# Designing a minibinder for 2-oxoglutarate ferredoxin oxidoreductase subunit delta

Target, bacterial 2-oxoglutarate ferredoxin oxidoreductase subunit delta: MPKAVVLEKYCKSCRLCVDICPQKIMDISTRSNEKGYFVAACIDQEKCTGCTLCATVCPDVAIEVYK

Starting minibinder: SNERLYREMNREMREFHKKYYSDEFHRLYVREMRRVIRNILRDARKNGLSMKEFARFAMMMIMRFIRSFMRRFKKKVDARQ

Co-folded model of the target and the binder:
Amino acid sequence: MPKAVVLEKYCKSCRLCVDICPQKIMDISTRSNEKGYFVAACIDQEKCTGCTLCATVCPDVAIEVYK
Amino acid sequence: SNERLYREMNREMREFHKKYYSDEFHRLYVREMRRVIRNILRDARKNGLSMKEFARFAMMMIMRFIRSFMRRFKKKVDARQ
Repeated sequence: MPKAVVLEKYCKSCRLCVDICPQKIMDISTRSNEKGYFVAACIDQEKCTGCTLCATVCPDVAIEVYK
Repeated sequence: SNERLYREMNREMREFHKKYYSDEFHRLYVREMRRVIRNILRDARKNGLSMKEFARFAMMMIMRFIRSFMRRFKKKVDARQ
């Protein structure tokens, strides 16, 4: 089952992963990291196809996709 | 297929962060990628481009963008000497 995981400490809330996700299952969560950024998260792992687009566009390399 | 390219991109991005990552690079990257995403979505409406094809194209563009940035910074360092 595909899974997208955001590494909290690297995320800077740029929203590129939200914009690019074709399943529209990425969103900014209410959790913040130590630097004060609200961290992106996958809100419906069941719909993830493992396309890796979110990990590809992240400028901080904060997202890992497991297939 | 594209797993090797993806791993290469991640390695290059982390090496770039060690040397050159700045708030300016972050802002430029976000701006350029937003334009790329907008253009791809517009073209997908017109031409039926799938998001899988977009993923391949985006990865290749990101790799080229990073390499261009690294080449540019290398020129600036060399020019100071």

All structures and effects described here are computed predictions, and none rests on a binding measurement.

## 1. E3F

E3, in the binder's first helix, grazed target K67. The E3F mutant was predicted to bind more weakly than the starting design, which remained the current lead. It could not be placed reliably, perhaps because phenylalanine offers a nearby lysine neither charge nor a hydrogen bond.

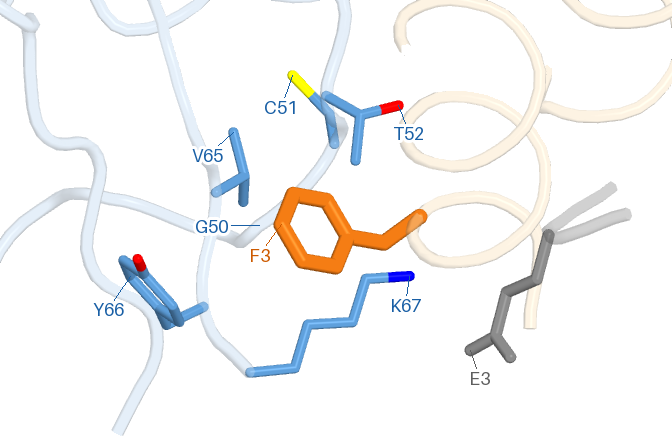
E3F overlaid on the earlier pose near target V65 and K67, with the old side chain gray, the new one orange and target residues blue. In every panel, a dashed line is a polar contact in that particular model; the description keeps to bonds found in a majority of the models.

## 2. R34Y

Binder R34, in helix 2, lightly touched target C14, L16 and D19. Substituting tyrosine was expected to reduce affinity. No dependable pose emerged, and the loss of a positive charge near target D19 is a plausible cause.

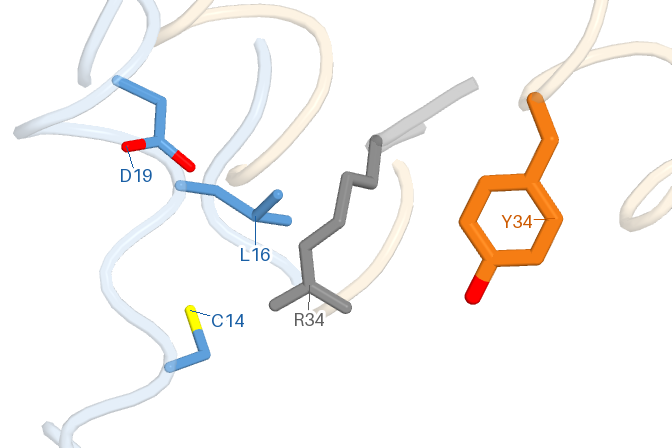
R34Y overlaid on the earlier pose beside target C14, L16 and D19.

## 3. Y29R

In helix 2, binder Y29 lay against target L16, V57 and P59 and hydrogen-bonded to the V57 backbone. Y29R was predicted to destabilize the complex, whose geometry became uncertain. A flexible, charged side chain probably covered this nonpolar patch less well than a ring.

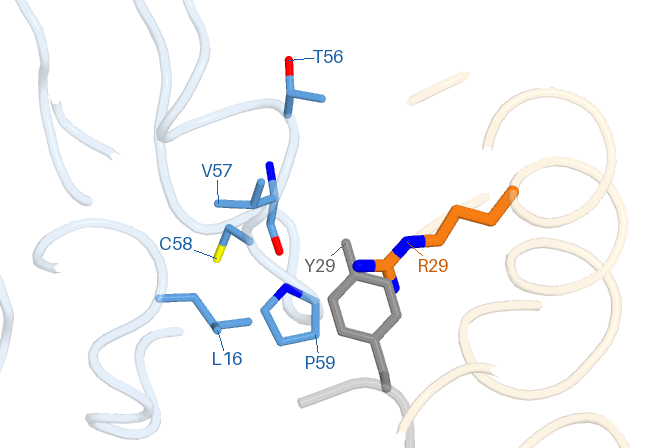
Y29R overlaid on the earlier pose among target L16, V57 and P59.

## 4. E3F, F54L and A55V

This mutant combined E3F, near target K67, with two substitutions in helix 3, where binder F54 had no persistent contact and binder A55 brushed target L53. It was predicted to bind worse and gave no reliable pose. E3F had already been unfavorable alone, so the other two could not be judged.

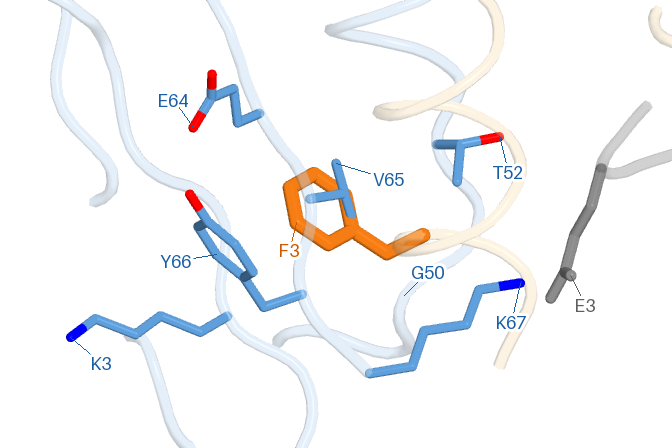
E3F overlaid on the earlier pose near target T52, V65 and K67.

## 5. Y29L and F54L

Leucine replaced both binder Y29, which covered target L16, V57 and P59, and the noncontacting F54. Weaker binding was predicted, with no well-defined arrangement. Leucine is nonpolar but cannot reproduce tyrosine's hydrogen bond to the target backbone, although F54L may also have contributed.

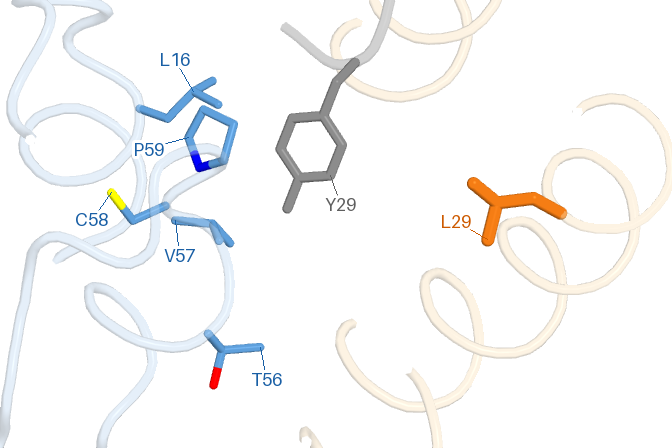
Y29L overlaid on the earlier pose facing target L16, V57 and P59.

## 6. Y6R

Binder Y6, in helix 1, rested on target A55. Arginine here was expected to reduce affinity. The mutant could not be positioned with confidence, suggesting that this small nonpolar surface preferred a flat ring to a charged chain.

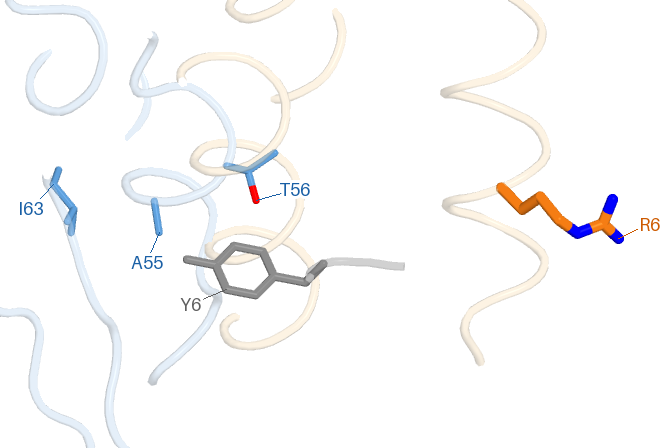
Y6R overlaid on the earlier pose near target A55, T56 and I63.

## 7. M33Y and F54L

Binder M33, in helix 2, nestled against target L16 and V57, while F54 made no steady contact. Together, M33Y and F54L were predicted to destabilize the complex. The pose was unresolved; rigid tyrosine may have fitted poorly where methionine could bend, but neither substitution was tested alone.

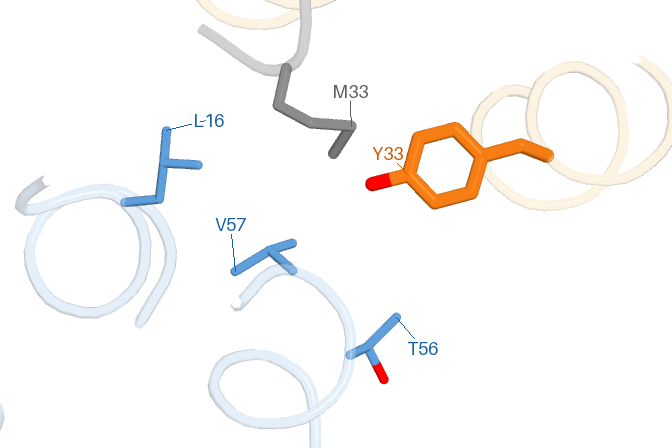
M33Y overlaid on the earlier pose beside target L16 and V57.

## 8. I37D

Farther along helix 2, binder I37 met target I20. The I37D mutant was predicted to bind worse and lacked a trustworthy pose. Aspartate probably sacrificed hydrophobic contact while bringing negative charge close to target D19.

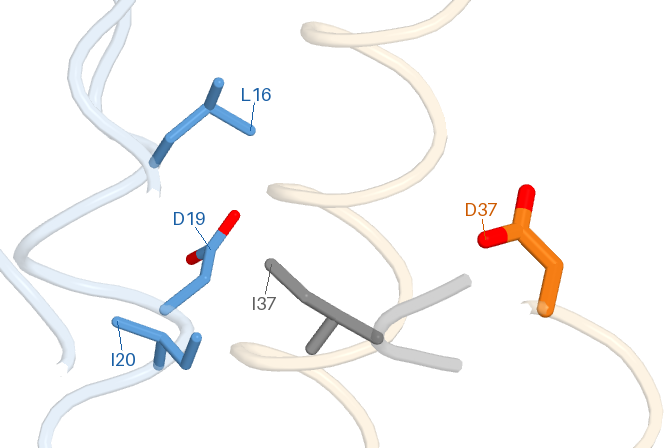
I37D overlaid on the earlier pose near target L16, D19 and I20.

## 9. A58R

Binder A58, in helix 3, had no lasting contact with the target. With arginine there, the design was predicted to bind more tightly and became the current lead. R58 found no steady partner either, but binder R34 gained a salt bridge to target D19. Any benefit thus appeared indirect.

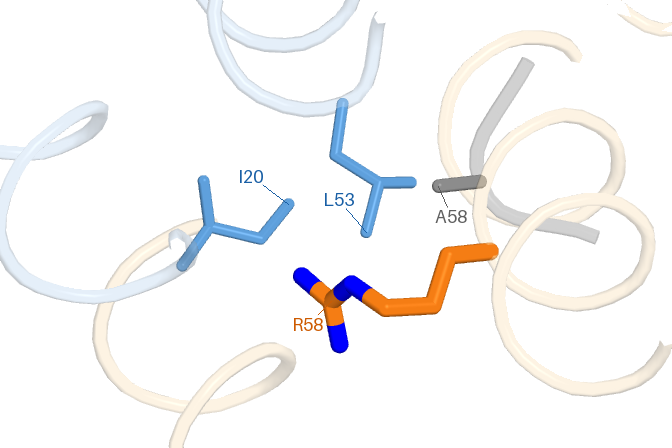
A58R with target I20 and L53.

## 10. M9I and M51R

In helix 1, binder M9 leaned on target T56, whereas M51 in helix 3 had no regular partner. The M9I/M51R mutant was predicted to bind much more tightly and took over as the current lead.

I9 kept the contact with target T56, and R51 just reached target P22 and Q23. Binder M59 now also met target T52 and L53, and binder I62 met target I20. Helix 3 seemed better seated, though the credit could not be divided between the substitutions.

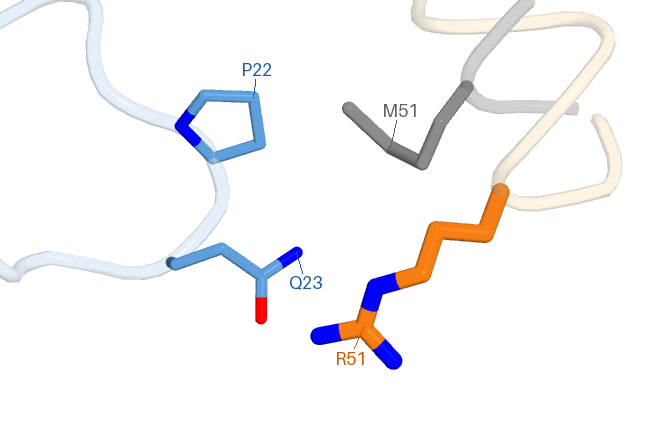
M51R beside target P22 and Q23.

## 11. R58A

In the current lead, binder R58 had come to lie against target P22 and L53. Restoring alanine was expected to reduce affinity sharply. No convincing pose remained, suggesting that in this background helix 3 relied on the long side chain to cover that patch.

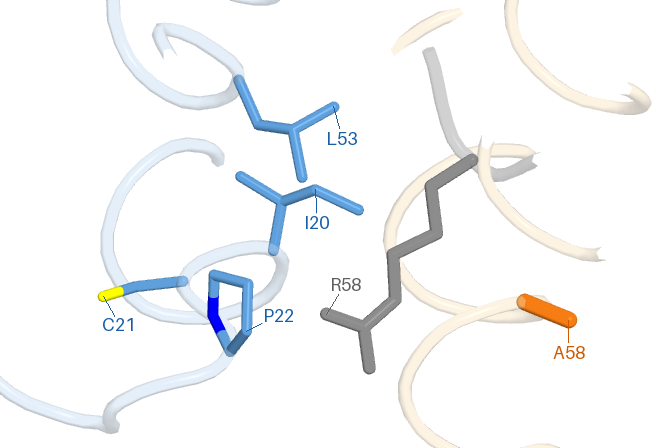
R58A overlaid on the earlier pose near target P22 and L53.

## 12. L5Y

Binder L5, in helix 1, made no consistent target contact. L5Y was predicted to bind far worse. The tyrosine made none either, but binder Y6 lost its contact with target A55 and its hydrogen bond to the target V65 backbone, and binder M59 left target T52. The larger ring may have shifted the binder's helices.

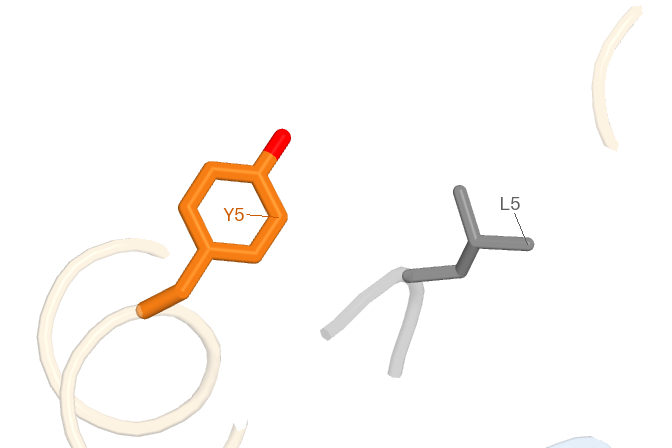
L5Y with the old binder overlaid on the new pose and no target residue near enough to draw.

## 13. R34F

By now binder R34 formed a hydrogen bond to the backbone of target C14 as well as its salt bridge to target D19. R34F was predicted to destabilize the complex greatly, and its pose was uncertain. Phenylalanine can make neither interaction; as with tyrosine, losing the charge was a likely cause.

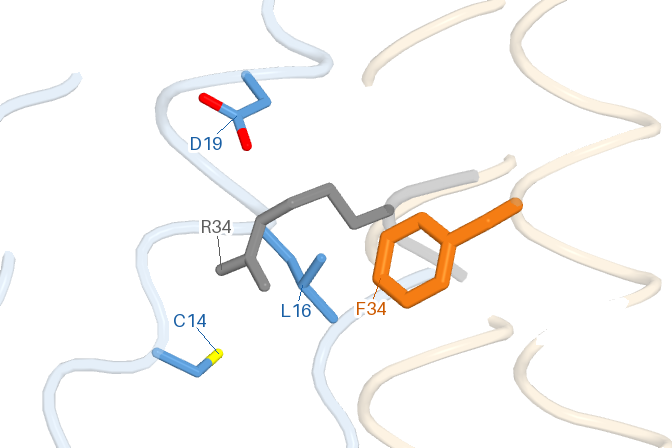
R34F overlaid on the earlier pose beside target C14, L16 and D19.

## 14. Y6T and H26N

Binder Y6 contacted target T52 and A55 and hydrogen-bonded to the V65 backbone. Binder H26, in helix 2, lay against target K12 and P59 and hydrogen-bonded to D60. Much weaker binding was predicted for Y6T with H26N, and no reliable pose was found. Both smaller side chains probably lacked the necessary reach, but their effects were not separated.

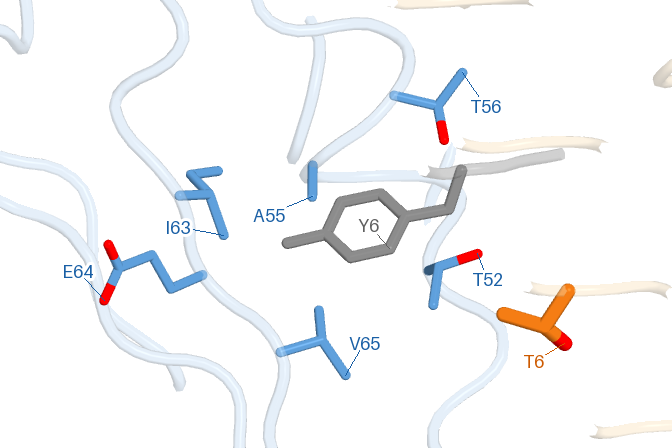
Y6T overlaid on the earlier pose near target T52, A55 and V65.

## 15. L41K

Binder L41, late in helix 2, only skimmed target D19. L41K was expected to enhance affinity, and this mutant became the current lead.

K41 hydrogen-bonded to the backbone of target D19, which leucine's side chain could not do, and its charge probably suited the acidic neighbor. In helix 1, binder N2 and N10 gained hydrogen bonds to the backbones of target C51 and A55, respectively, and binder Y6 gained contact with target V65.

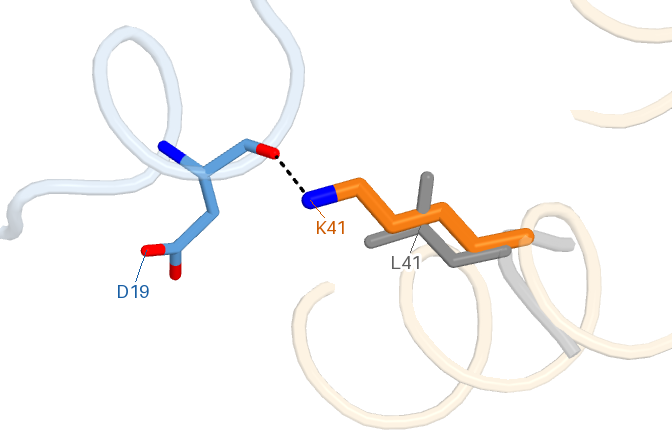
L41K beside target D19.

## 16. E3H

Binder E3 now made a salt bridge with target K67. The E3H mutant was predicted to bind about as well as the current lead, which was retained. H3 lay against target T52, V65 and K67, so broader contact may have offset the lost ion pair.

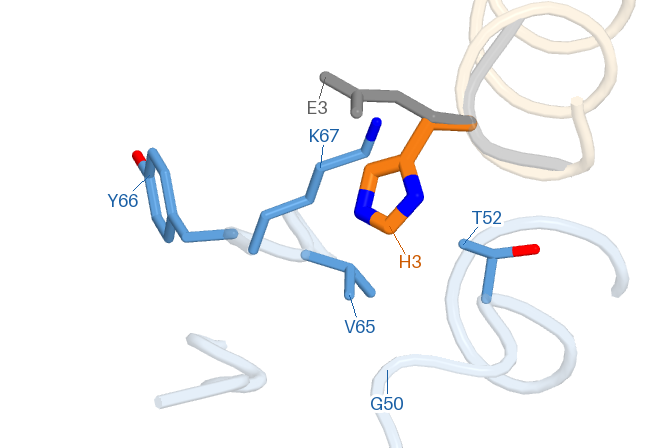
E3H among target T52, V65 and K67.

## 17. V30E and M33R

In helix 2, binder V30 touched target C14 and L16, and binder M33 touched target L16 and V57. Introducing V30E and M33R was predicted to destabilize the complex severely.

E30 kept both partners, but R33 no longer touched target V57. New contacts from binder N2, F25 and H26 to target T52, P59 and C14, respectively, did not compensate. Placing charges against nonpolar target L16 was probably costly, though either substitution could have dominated.

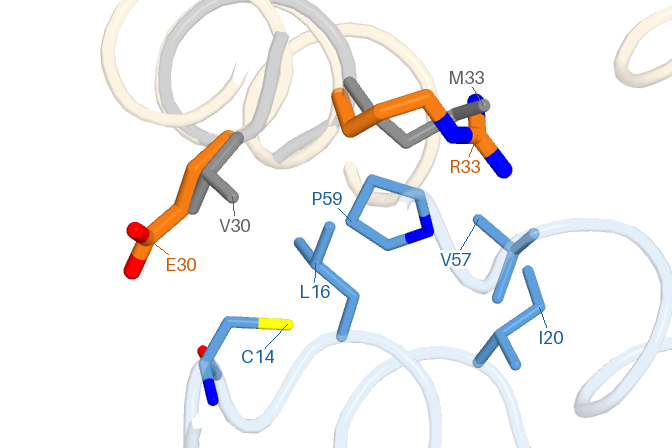
V30E and M33R near target C14, L16 and V57.

## 18. E3H, R45K and R58A

This mutant altered binder E3, paired with target K67; R45, in helix 2 without a steady partner; and R58, which covered target P22 and L53. It was predicted to bind better and became the current lead.

H3 contacted target T52, V65 and K67 and this time hydrogen-bonded to the V65 backbone, while K45 remained unengaged. A58 touched only target L53, but binder F54 now met both P22 and L53 on the target. The backbone of binder N2 also hydrogen-bonded to target T52. F54 may have taken over the role of R58, which would explain why alanine was tolerated here but not in mutant 11. No single substitution could be credited.

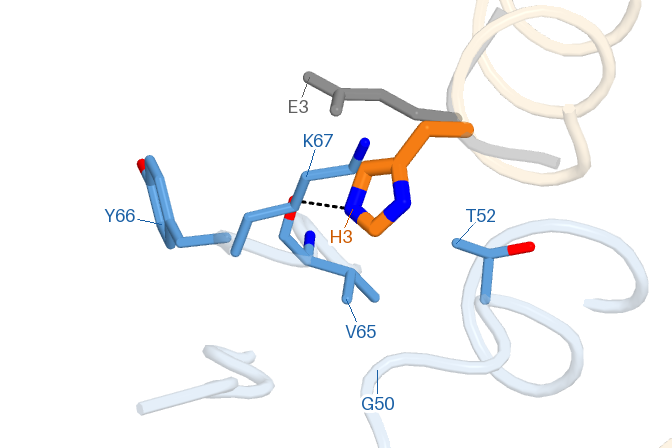
E3H beside target T52, V65 and K67.

## 19. Y29A

Binder Y29 still spanned target L16, V57 and P59 and hydrogen-bonded to the V57 backbone. Trimming it to alanine was expected to reduce affinity greatly, and the mutant had no dependable pose. Together with the arginine and leucine mutants, this suggested that the site needed tyrosine's combination of ring and hydroxyl.

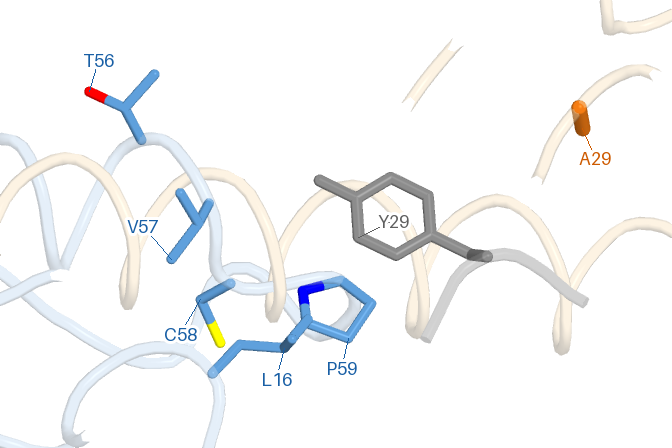
Y29A overlaid on the earlier pose facing target L16, V57 and P59.

## What the target wants from a binder

Mutant 18 was the best design overall. It carried E3H, M9I, L41K, R45K and M51R, had a confidently modelled interface, and was predicted to bind far more tightly than the starting design.

Final sequence: SNHRLYREINREMREFHKKYYSDEFHRLYVREMRRVIRNIKRDAKKNGLSRKEFARFAMMMIMRFIRSFMRRFKKKVDARQ

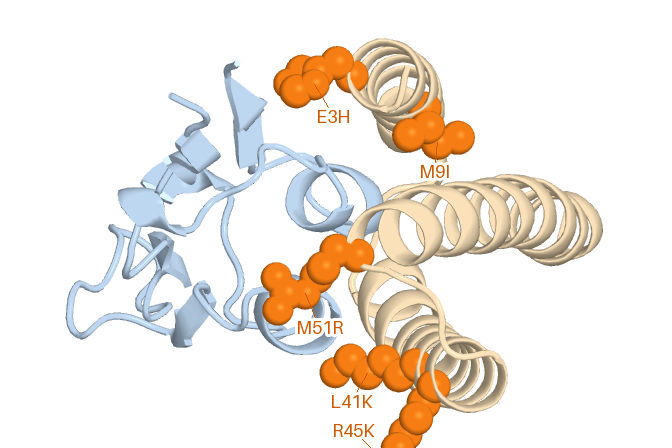
The final complex, with the target pale blue, the binder pale orange and side chains differing from the start as orange spheres.

The predictions favored nonpolar coverage of target L16, I20, T56, V57 and P59, supplied by binder Y29, V30, M33, I37, M59 and I62. Tyrosine was preferred at binder positions 6 and 29, where it both covered surface and hydrogen-bonded to the target backbone. Target P22 and L53 appeared to need a large side chain against them, either binder R58 or F54.

Around this core, the predictions favored positive charge at binder positions 34 and 41, beside target D19, and polar groups able to reach target backbone atoms, as binder N2, H3 and N10 did. Binder H17, Y21 and H26 engaged the target loop around D60, and binder R51 hydrogen-bonded to target Q23, although none of these was tested alone.

The predictions argued against charges on the nonpolar patch, aromatic replacements for binder R34, and smaller residues in place of either key tyrosine. They also disfavored phenylalanine at binder position 3 and tyrosine at position 5, where even a residue without target contacts mattered.